The surface of ribosome-binding factor A considered here, from a bacterium of the Terrabacteria group, poses a problem of mixed chemistry. A helix bearing both small and charged side chains runs into a largely aliphatic loop and then a short strand, so a binder must deal with hydrocarbon, charge and exposed main chain in close succession. The binder is a nanobody of 122 residues. All structures and all shifts in binding described below come from computation, and none has been checked by experiment.

The target has the sequence MKPKQAEIAVARTLTAAIAELKDPRVPLIVTVERVQISPDLTQAKVFVSSLGEVAPLLEALQHARGHLQREVARALNLRRTPVLEFLEAGQSPFA

The starting nanobody has the sequence QVQLVESGGGSVQAGGSLRLSCAASGSTSLILVMGWYRQAPGKQRELVAAIKRVGITEYADFVKGRFTISRDNAKNTVYLQMNSLKPEDTAVYYCKAKGLPVDPSRIQADYWGQGTQVTVSS

Here is the predicted structure of the unmutated complex.
Amino acid sequence: MKPKQAEIAVARTLTAAIAELKDPRVPLIVTVERVQISPDLTQAKVFVSSLGEVAPLLEALQHARGHLQREVARALNLRRTPVLEFLEAGQSPFA
Amino acid sequence: QVQLVESGGGSVQAGGSLRLSCAASGSTSLILVMGWYRQAPGKQRELVAAIKRVGITEYADFVKGRFTISRDNAKNTVYLQMNSLKPEDTAVYYCKAKGLPVDPSRIQADYWGQGTQVTVSS
């Protein structure tokens, strides 16, 4: 699987998985804006936004990180679970 | 593709009730969130209520317990029960769905209904 295809697949998997979280810190509308994945598929930066405050969302995603990582590994049929880092969209140093 | 069809709009006196329905068809397994927005003349479209597939709901502050959103998963239909209606509730009410697009190269899709008019007279 090529890195760009993996980034889209991770983004789609996380969009669905985040929507199913019951943590009240997860707003109803969460957008996975983009994913940047390492060439060896072991690490992924996940850029998210919401209509509300992003800080509670990031805390909830960090709390659910193990679950979300397992969902990604299962969906992409990966031997190793990629490490996910959740970031606010639009805070890239290159913006 | 997802199509949304609203029904249940109309005219009612203040204090009355209406029940809106939004039936989804097409690729409904891709829908993650459904809800209602409204737009009064000269105002911005605003969220009224929404419900996740997992049953979690959110309401705008102006609802104050007067409206209830619910979901019938077997029918792919969401309902908005509107009680104690006020003239301020007069607007076009739009159903919205958010989910995954059928195109696997895309990440998100929004779908909107055509809207149904709600008119509340004093």

Residues are numbered sequentially along each chain, without an antibody numbering scheme. In the starting model, CDR1 meets the target's helix and loop, CDR2 spans target Ala19, Glu20, Lys22 and Leu28, and CDR3 reaches target Ala11, Arg12, Thr15, Ile29 and Thr31. Each step is made on the best design so far, the incumbent, and compared with it.

The first step puts tyrosine in place of the binder's Gln108, a CDR3 residue resting against target Thr31. The edit is predicted to weaken binding. The variant cannot be placed reliably on the target, so its contacts are unknown, although an aromatic ring may be too bulky beside the strand.

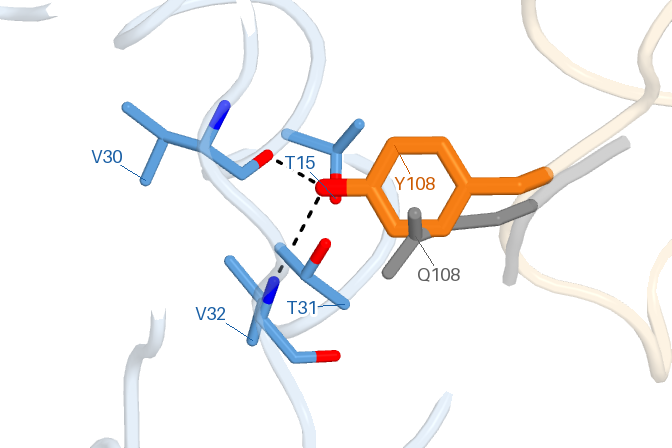
Tyrosine in place of Gln108 near target Thr15, Val30, Thr31 and Val32, with the old side chain gray, the new one orange and target residues blue. Dashes in these pictures mark polar contacts in a single prediction; some don't hold up in repeat predictions, and the text doesn't count them.

The next step puts methionine in place of Glu58, which lies in CDR2 against target Leu28. With this edit, computed binding comes out about equal to the incumbent's, and glutamate stays. Methionine touches the same leucine, which suggests that removing the charge is not enough to improve this contact.

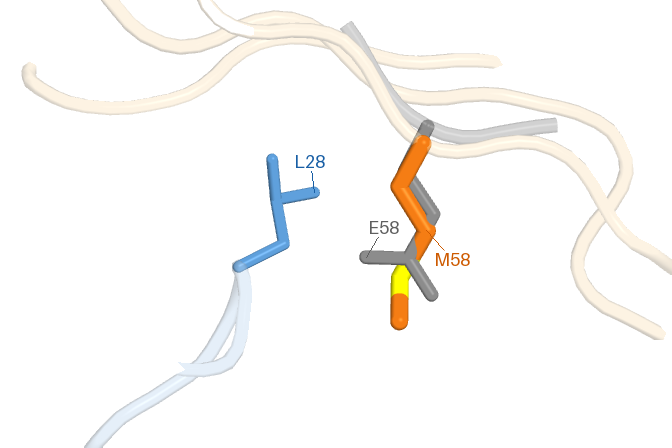
Methionine in place of Glu58, beside target Leu28.

In CDR1, isoleucine is tried in place of Val33, another neighbor of target Leu28. Judged against the incumbent, it confers essentially no change in predicted binding and is not kept. The leucine contact persists, and the added carbon apparently finds little more to cover.

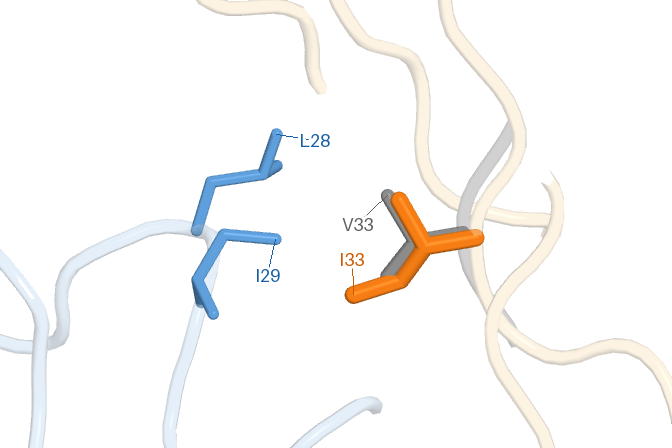
Isoleucine in place of Val33, with target Leu28 and Ile29.

Tyrosine then goes in place of the binder's Glu58, still lying against target Leu28. As a result, predicted affinity is gained, and this variant becomes the incumbent. Tyrosine has the same partner, but its broad, rigid ring probably covers the leucine better than either glutamate or flexible methionine.

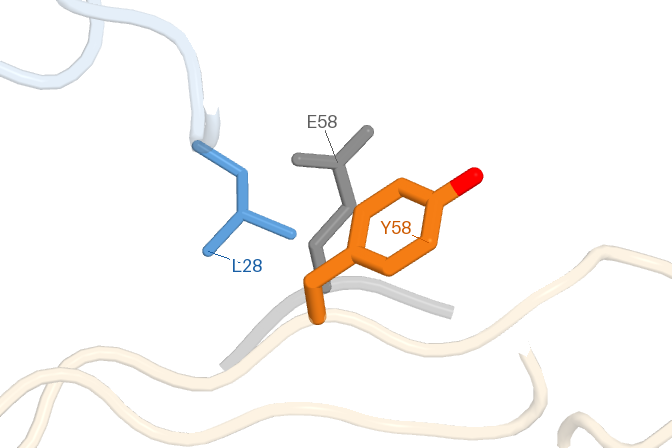
Tyrosine in place of Glu58, beside target Leu28.

The following step sets phenylalanine in place of Leu100, which leans from CDR3 onto target Arg12 and Thr15. Built into the incumbent, the edit greatly loosens modelled binding. No dependable arrangement of the complex emerges; the ring may not fit where the branched leucine meets the helix.

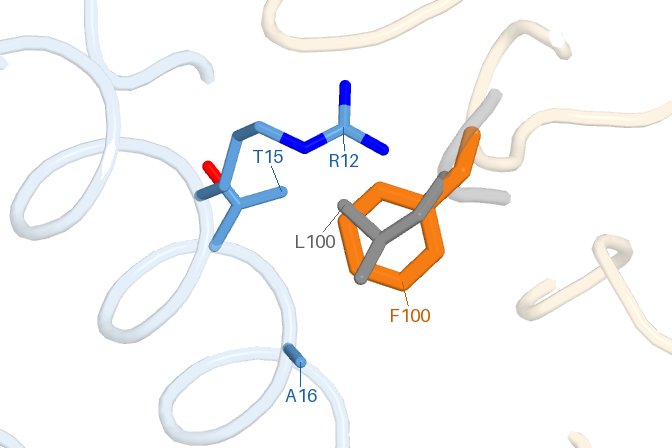
Phenylalanine in place of Leu100, with target Arg12, Thr15 and Ala16.

Also in CDR3, glycine is put in place of Arg106, whose main chain hydrogen-bonds to target Arg12. Modelling suggests that the binder loses much of its affinity. The variant's position on the target is uncertain. Glycine could form the same bond, so the cost may lie in a more mobile loop.

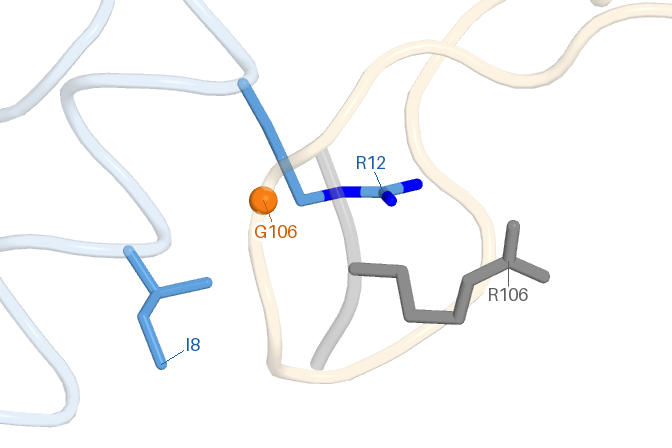
Glycine in place of Arg106, overlaid on the incumbent's pose, with target Ile8 and Arg12.

Aspartate in place of Arg106 reverses the binder's charge at that same link to target Arg12. This edit is expected to weaken binding. The main-chain bond survives, and the contacts do not explain the loss. Taken with the glycine result, it hints that the arginine side chain supports the loop's shape.

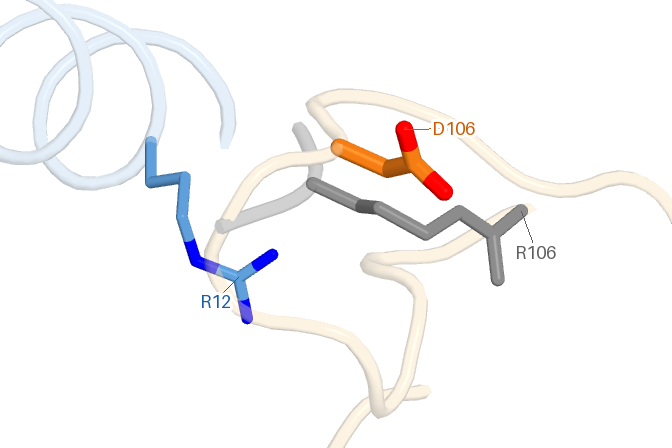
Aspartate in place of Arg106, beside target Arg12.

Phenylalanine is next placed in CDR3 in place of Lys98, which touches target Ile29 in the starting model but has no consistent partner in the incumbent. Predicted binding comes out far stronger, and the edit is carried forward. The ring settles against target Thr15 and Ile29, while binder Val33 regains target Leu28. Phenylalanine plausibly fills a nonpolar space between helix and loop where a charge is costly to bury.

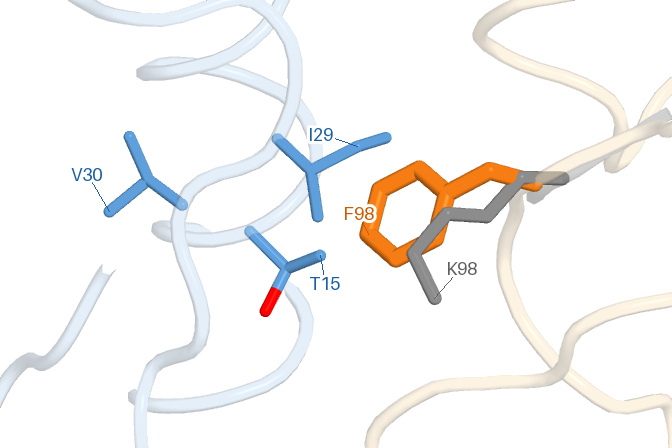
Phenylalanine in place of Lys98, with target Thr15, Ile29 and Val30.

Valine in place of Ile107 shortens a CDR3 side chain that sits on target Ala11. Relative to the incumbent, it confers no appreciable change in computed binding, so isoleucine remains. Valine contacts target Ala11 and Arg12, and either branched hydrocarbon seems adequate.

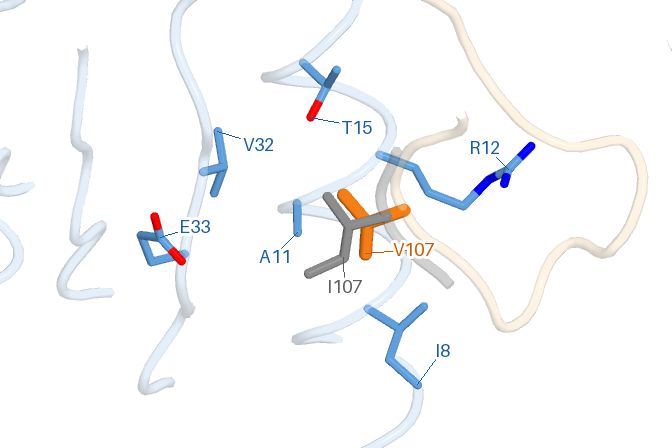
Valine in place of Ile107, among target residues including Ala11 and Arg12.

A paired step puts tyrosine in place of Ile56, which touches target Lys22 from CDR2, and glutamine in place of Ile107, on target Ala11. In consequence, a great deal of predicted affinity is lost. Both new residues keep those partners, but binder Tyr58 loses a hydrogen bond it has by now formed to the main chain of target Val26, and the main chain of binder Asp103 releases target Arg12. A polar amide may suit the alanine poorly, though neither edit can be blamed alone.

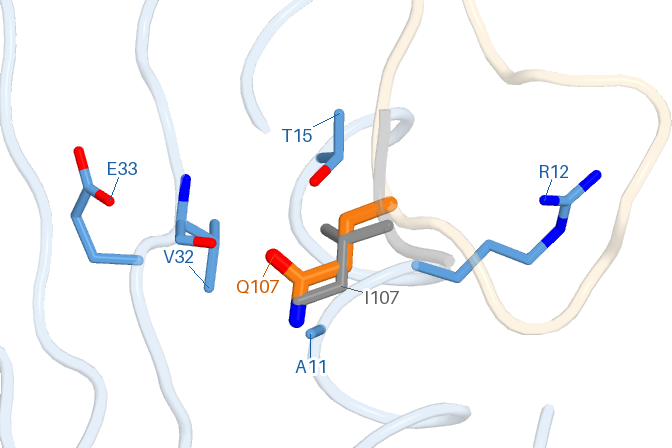
Glutamine in place of Ile107, with target Ala11, Arg12, Thr15, Val32 and Glu33.

Another pair puts threonine in place of Val54, in CDR2 against target Glu20, and lysine in place of Phe98, against target Thr15 and Ile29. Introduced into the incumbent, they sharply loosen computed binding. Threonine meets target Glu20 and Lys22, and binder Ile107 picks up target Arg12, but lysine only grazes Ile29. The earlier single edit at position 98 points to the missing ring as the likely cause, leaving threonine's effect unresolved.

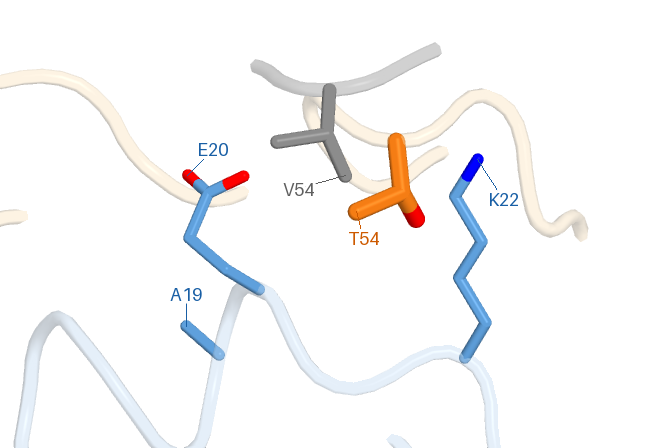
Threonine in place of Val54, with target Ala19, Glu20 and Lys22.

Arginine is then tried in place of Lys52, a CDR2 residue that touches target Ala19 and hydrogen-bonds to its main chain. The model indicates that the binder loses affinity. Arginine bonds to the main chain of target Ile18, Ala19 and Leu21, but no longer nestles against the alanine. The added bonds may not repay the cost of desolvating and accommodating a larger charged group.

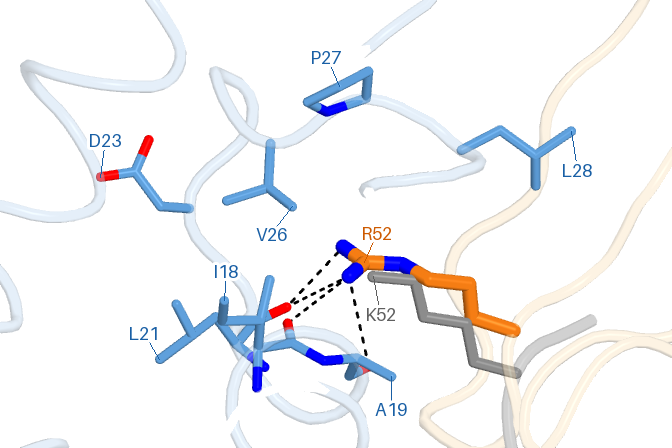
Arginine in place of Lys52, among target residues including Ile18, Ala19 and Leu21.

The next step combines isoleucine in place of Val54, beside target Glu20, with histidine in place of Lys96, a CDR3 residue without a stable target contact. Together they are predicted to strengthen binding, and both enter the incumbent. Isoleucine stays on Glu20 and histidine just brushes target Ile29, while binder Tyr58 loses its hold on target Val26 and Leu28. Fuller packing or the removal of a charge near the aliphatic loop could be responsible; the step does not separate them.

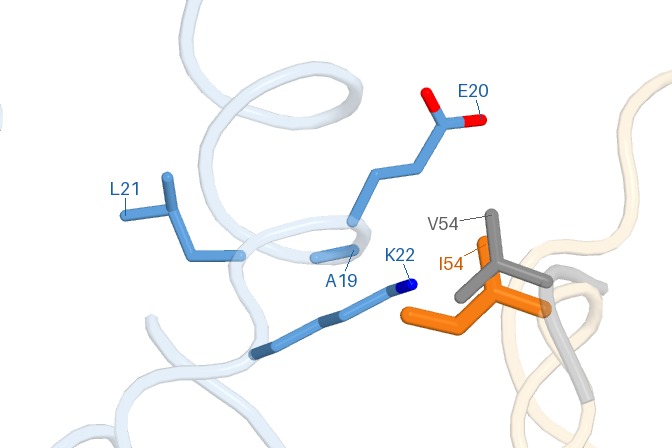
Isoleucine in place of Val54, with target Ala19, Glu20, Leu21 and Lys22.

Glutamine follows in place of the binder's Lys52, which now rests on target Leu28 while bonding to the main chain of target Ala19. With this edit, modelled binding comes out weaker than the incumbent's. Glutamine makes only glancing contact with either residue, probably because it lacks lysine's reach and charged donor group.

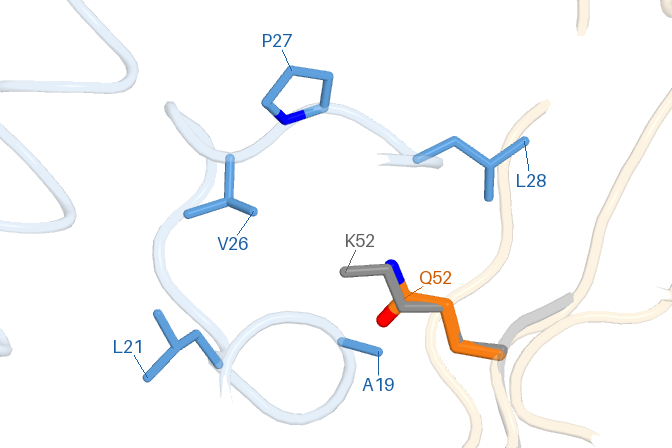
Glutamine in place of Lys52, among target residues including Ala19 and Leu28.

In CDR3, tyrosine goes in place of Asp103, whose main chain bonds to target Arg12. Set against the incumbent, it confers diminished predicted binding. The bond remains, so the contacts offer no explanation, although aspartate might stabilize the loop or attract the arginine from a distance.

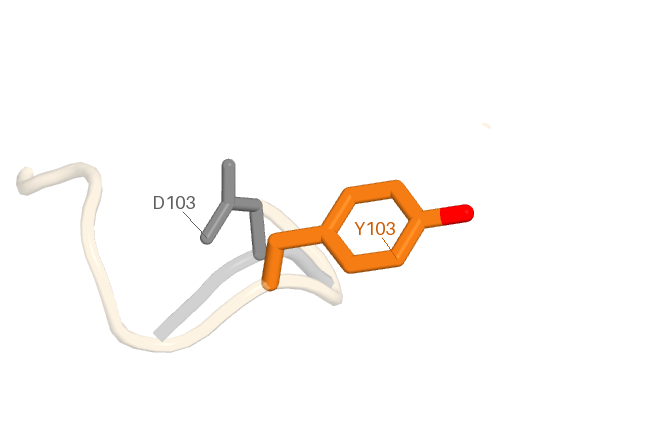
Tyrosine in place of Asp103, with no target residue near enough to be drawn.

Glycine in place of Leu32 removes a CDR1 side chain lying across target Thr15, Ala16 and Ala19. As a result, computed affinity is lost. Glycine scarcely reaches Ala19, and binder Phe98 leaves Thr15. Binder Leu30 and Val33 pick up target Ala16 and Ile29, respectively, and binder Lys52 bonds to the main chain of target Val26, but these apparently fail to compensate for the uncovered helix.

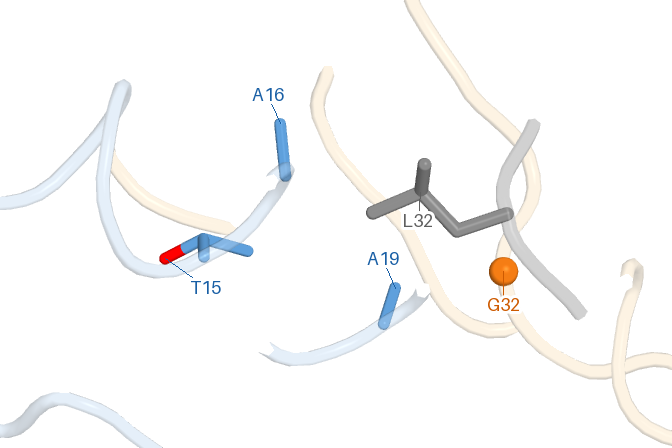
Glycine in place of Leu32, with target Thr15, Ala16 and Ala19.

Tyrosine is then set in place of the binder's Lys52, between target Ala19 and Leu28. Engineered into the incumbent, it loosens predicted binding severely. The model yields no trustworthy complex. A rigid ring presumably cannot follow the path of the slender lysine toward the target's main chain.

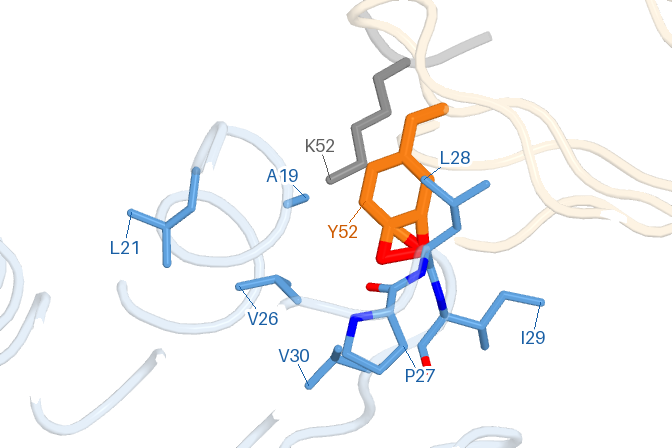
Tyrosine in place of Lys52, among target residues including Ala19, Val26 and Leu28.

Alanine is put in place of Pro101, another CDR3 residue whose main chain bonds to target Arg12. Modelling suggests that the binder gains affinity, and the edit is retained. That bond persists, binder Ile107 adds contact with Arg12, and binder Tyr58 recovers both target Leu28 and its bond to the main chain of target Val26. Releasing proline's constraint may let the whole nanobody seat itself better.

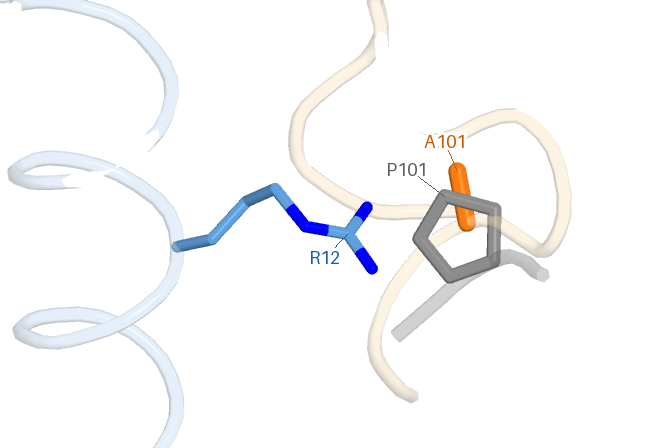
Alanine in place of Pro101, beside target Arg12.

Isoleucine in place of Leu100 moves the branch point of the binder's side chain on target Arg12 and Thr15. The edit is predicted to leave binding much as it is, and is not adopted. Isoleucine also reaches target Ala16, but aliphatic character and size seem to matter more than branching.

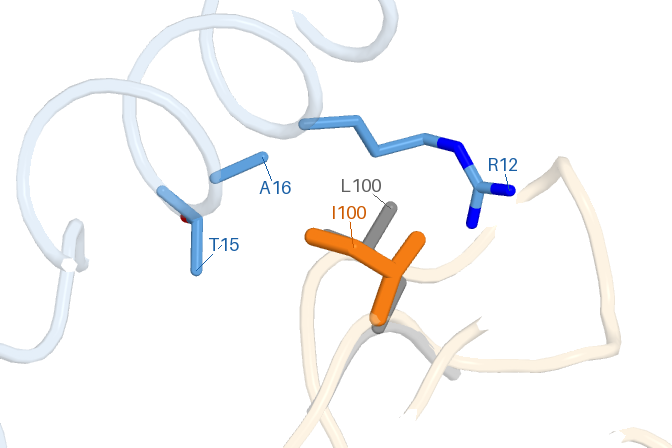
Isoleucine in place of Leu100, with target Arg12, Thr15 and Ala16.

The best design overall therefore carries Ile54, Tyr58, His96, Phe98 and Ala101. It is predicted to bind far better than the starting nanobody, and its interface is modelled with confidence.

Its sequence is QVQLVESGGGSVQAGGSLRLSCAASGSTSLILVMGWYRQAPGKQRELVAAIKRIGITYYADFVKGRFTISRDNAKNTVYLQMNSLKPEDTAVYYCHAFGLAVDPSRIQADYWGQGTQVTVSS

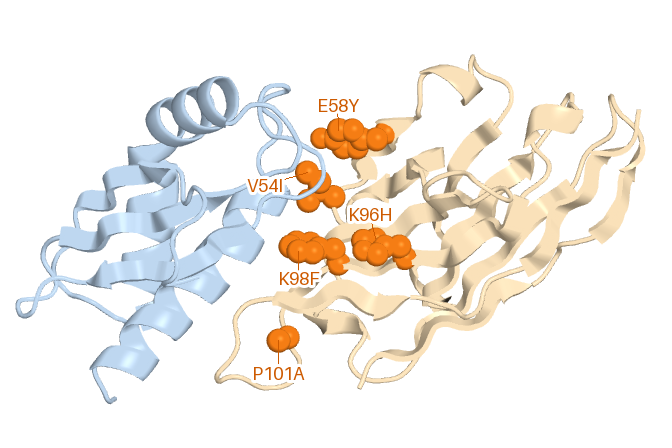
The final complex, with the target pale blue, the binder pale orange and the side chains that differ from the start as orange spheres.

The predictions favor a binder that covers this target's nonpolar surfaces with side chains of matching size. The clearest preference is for phenylalanine at binder position 98, bridging target Thr15 and Ile29. Tyrosine at position 58 joins binder Val33, Leu47 and Ala50 around target Leu28, while binder Leu32 covers the helix and branched aliphatic residues suit positions 100 and 107. Binder Ile54 and His96 are supported only as a pair.

Among the polar contacts, the models favor presenting the CDR3 main chain to target Arg12, with alanine at position 101 and with Asp103 and Arg106 left in place. Binder Gln108 hydrogen-bonds to target Thr15 and the main chain of target Val32, and binder Arg53, never edited, forms a salt bridge with target Glu20. Lysine is preferred at position 52 over arginine, glutamine and tyrosine, even though the final model shows it only lying against Leu28. The predictions disfavor aromatic rings at binder positions 52, 100, 103 and 108, glycine at 32 and 106, lysine at 98, and the combination of Tyr56 with Gln107.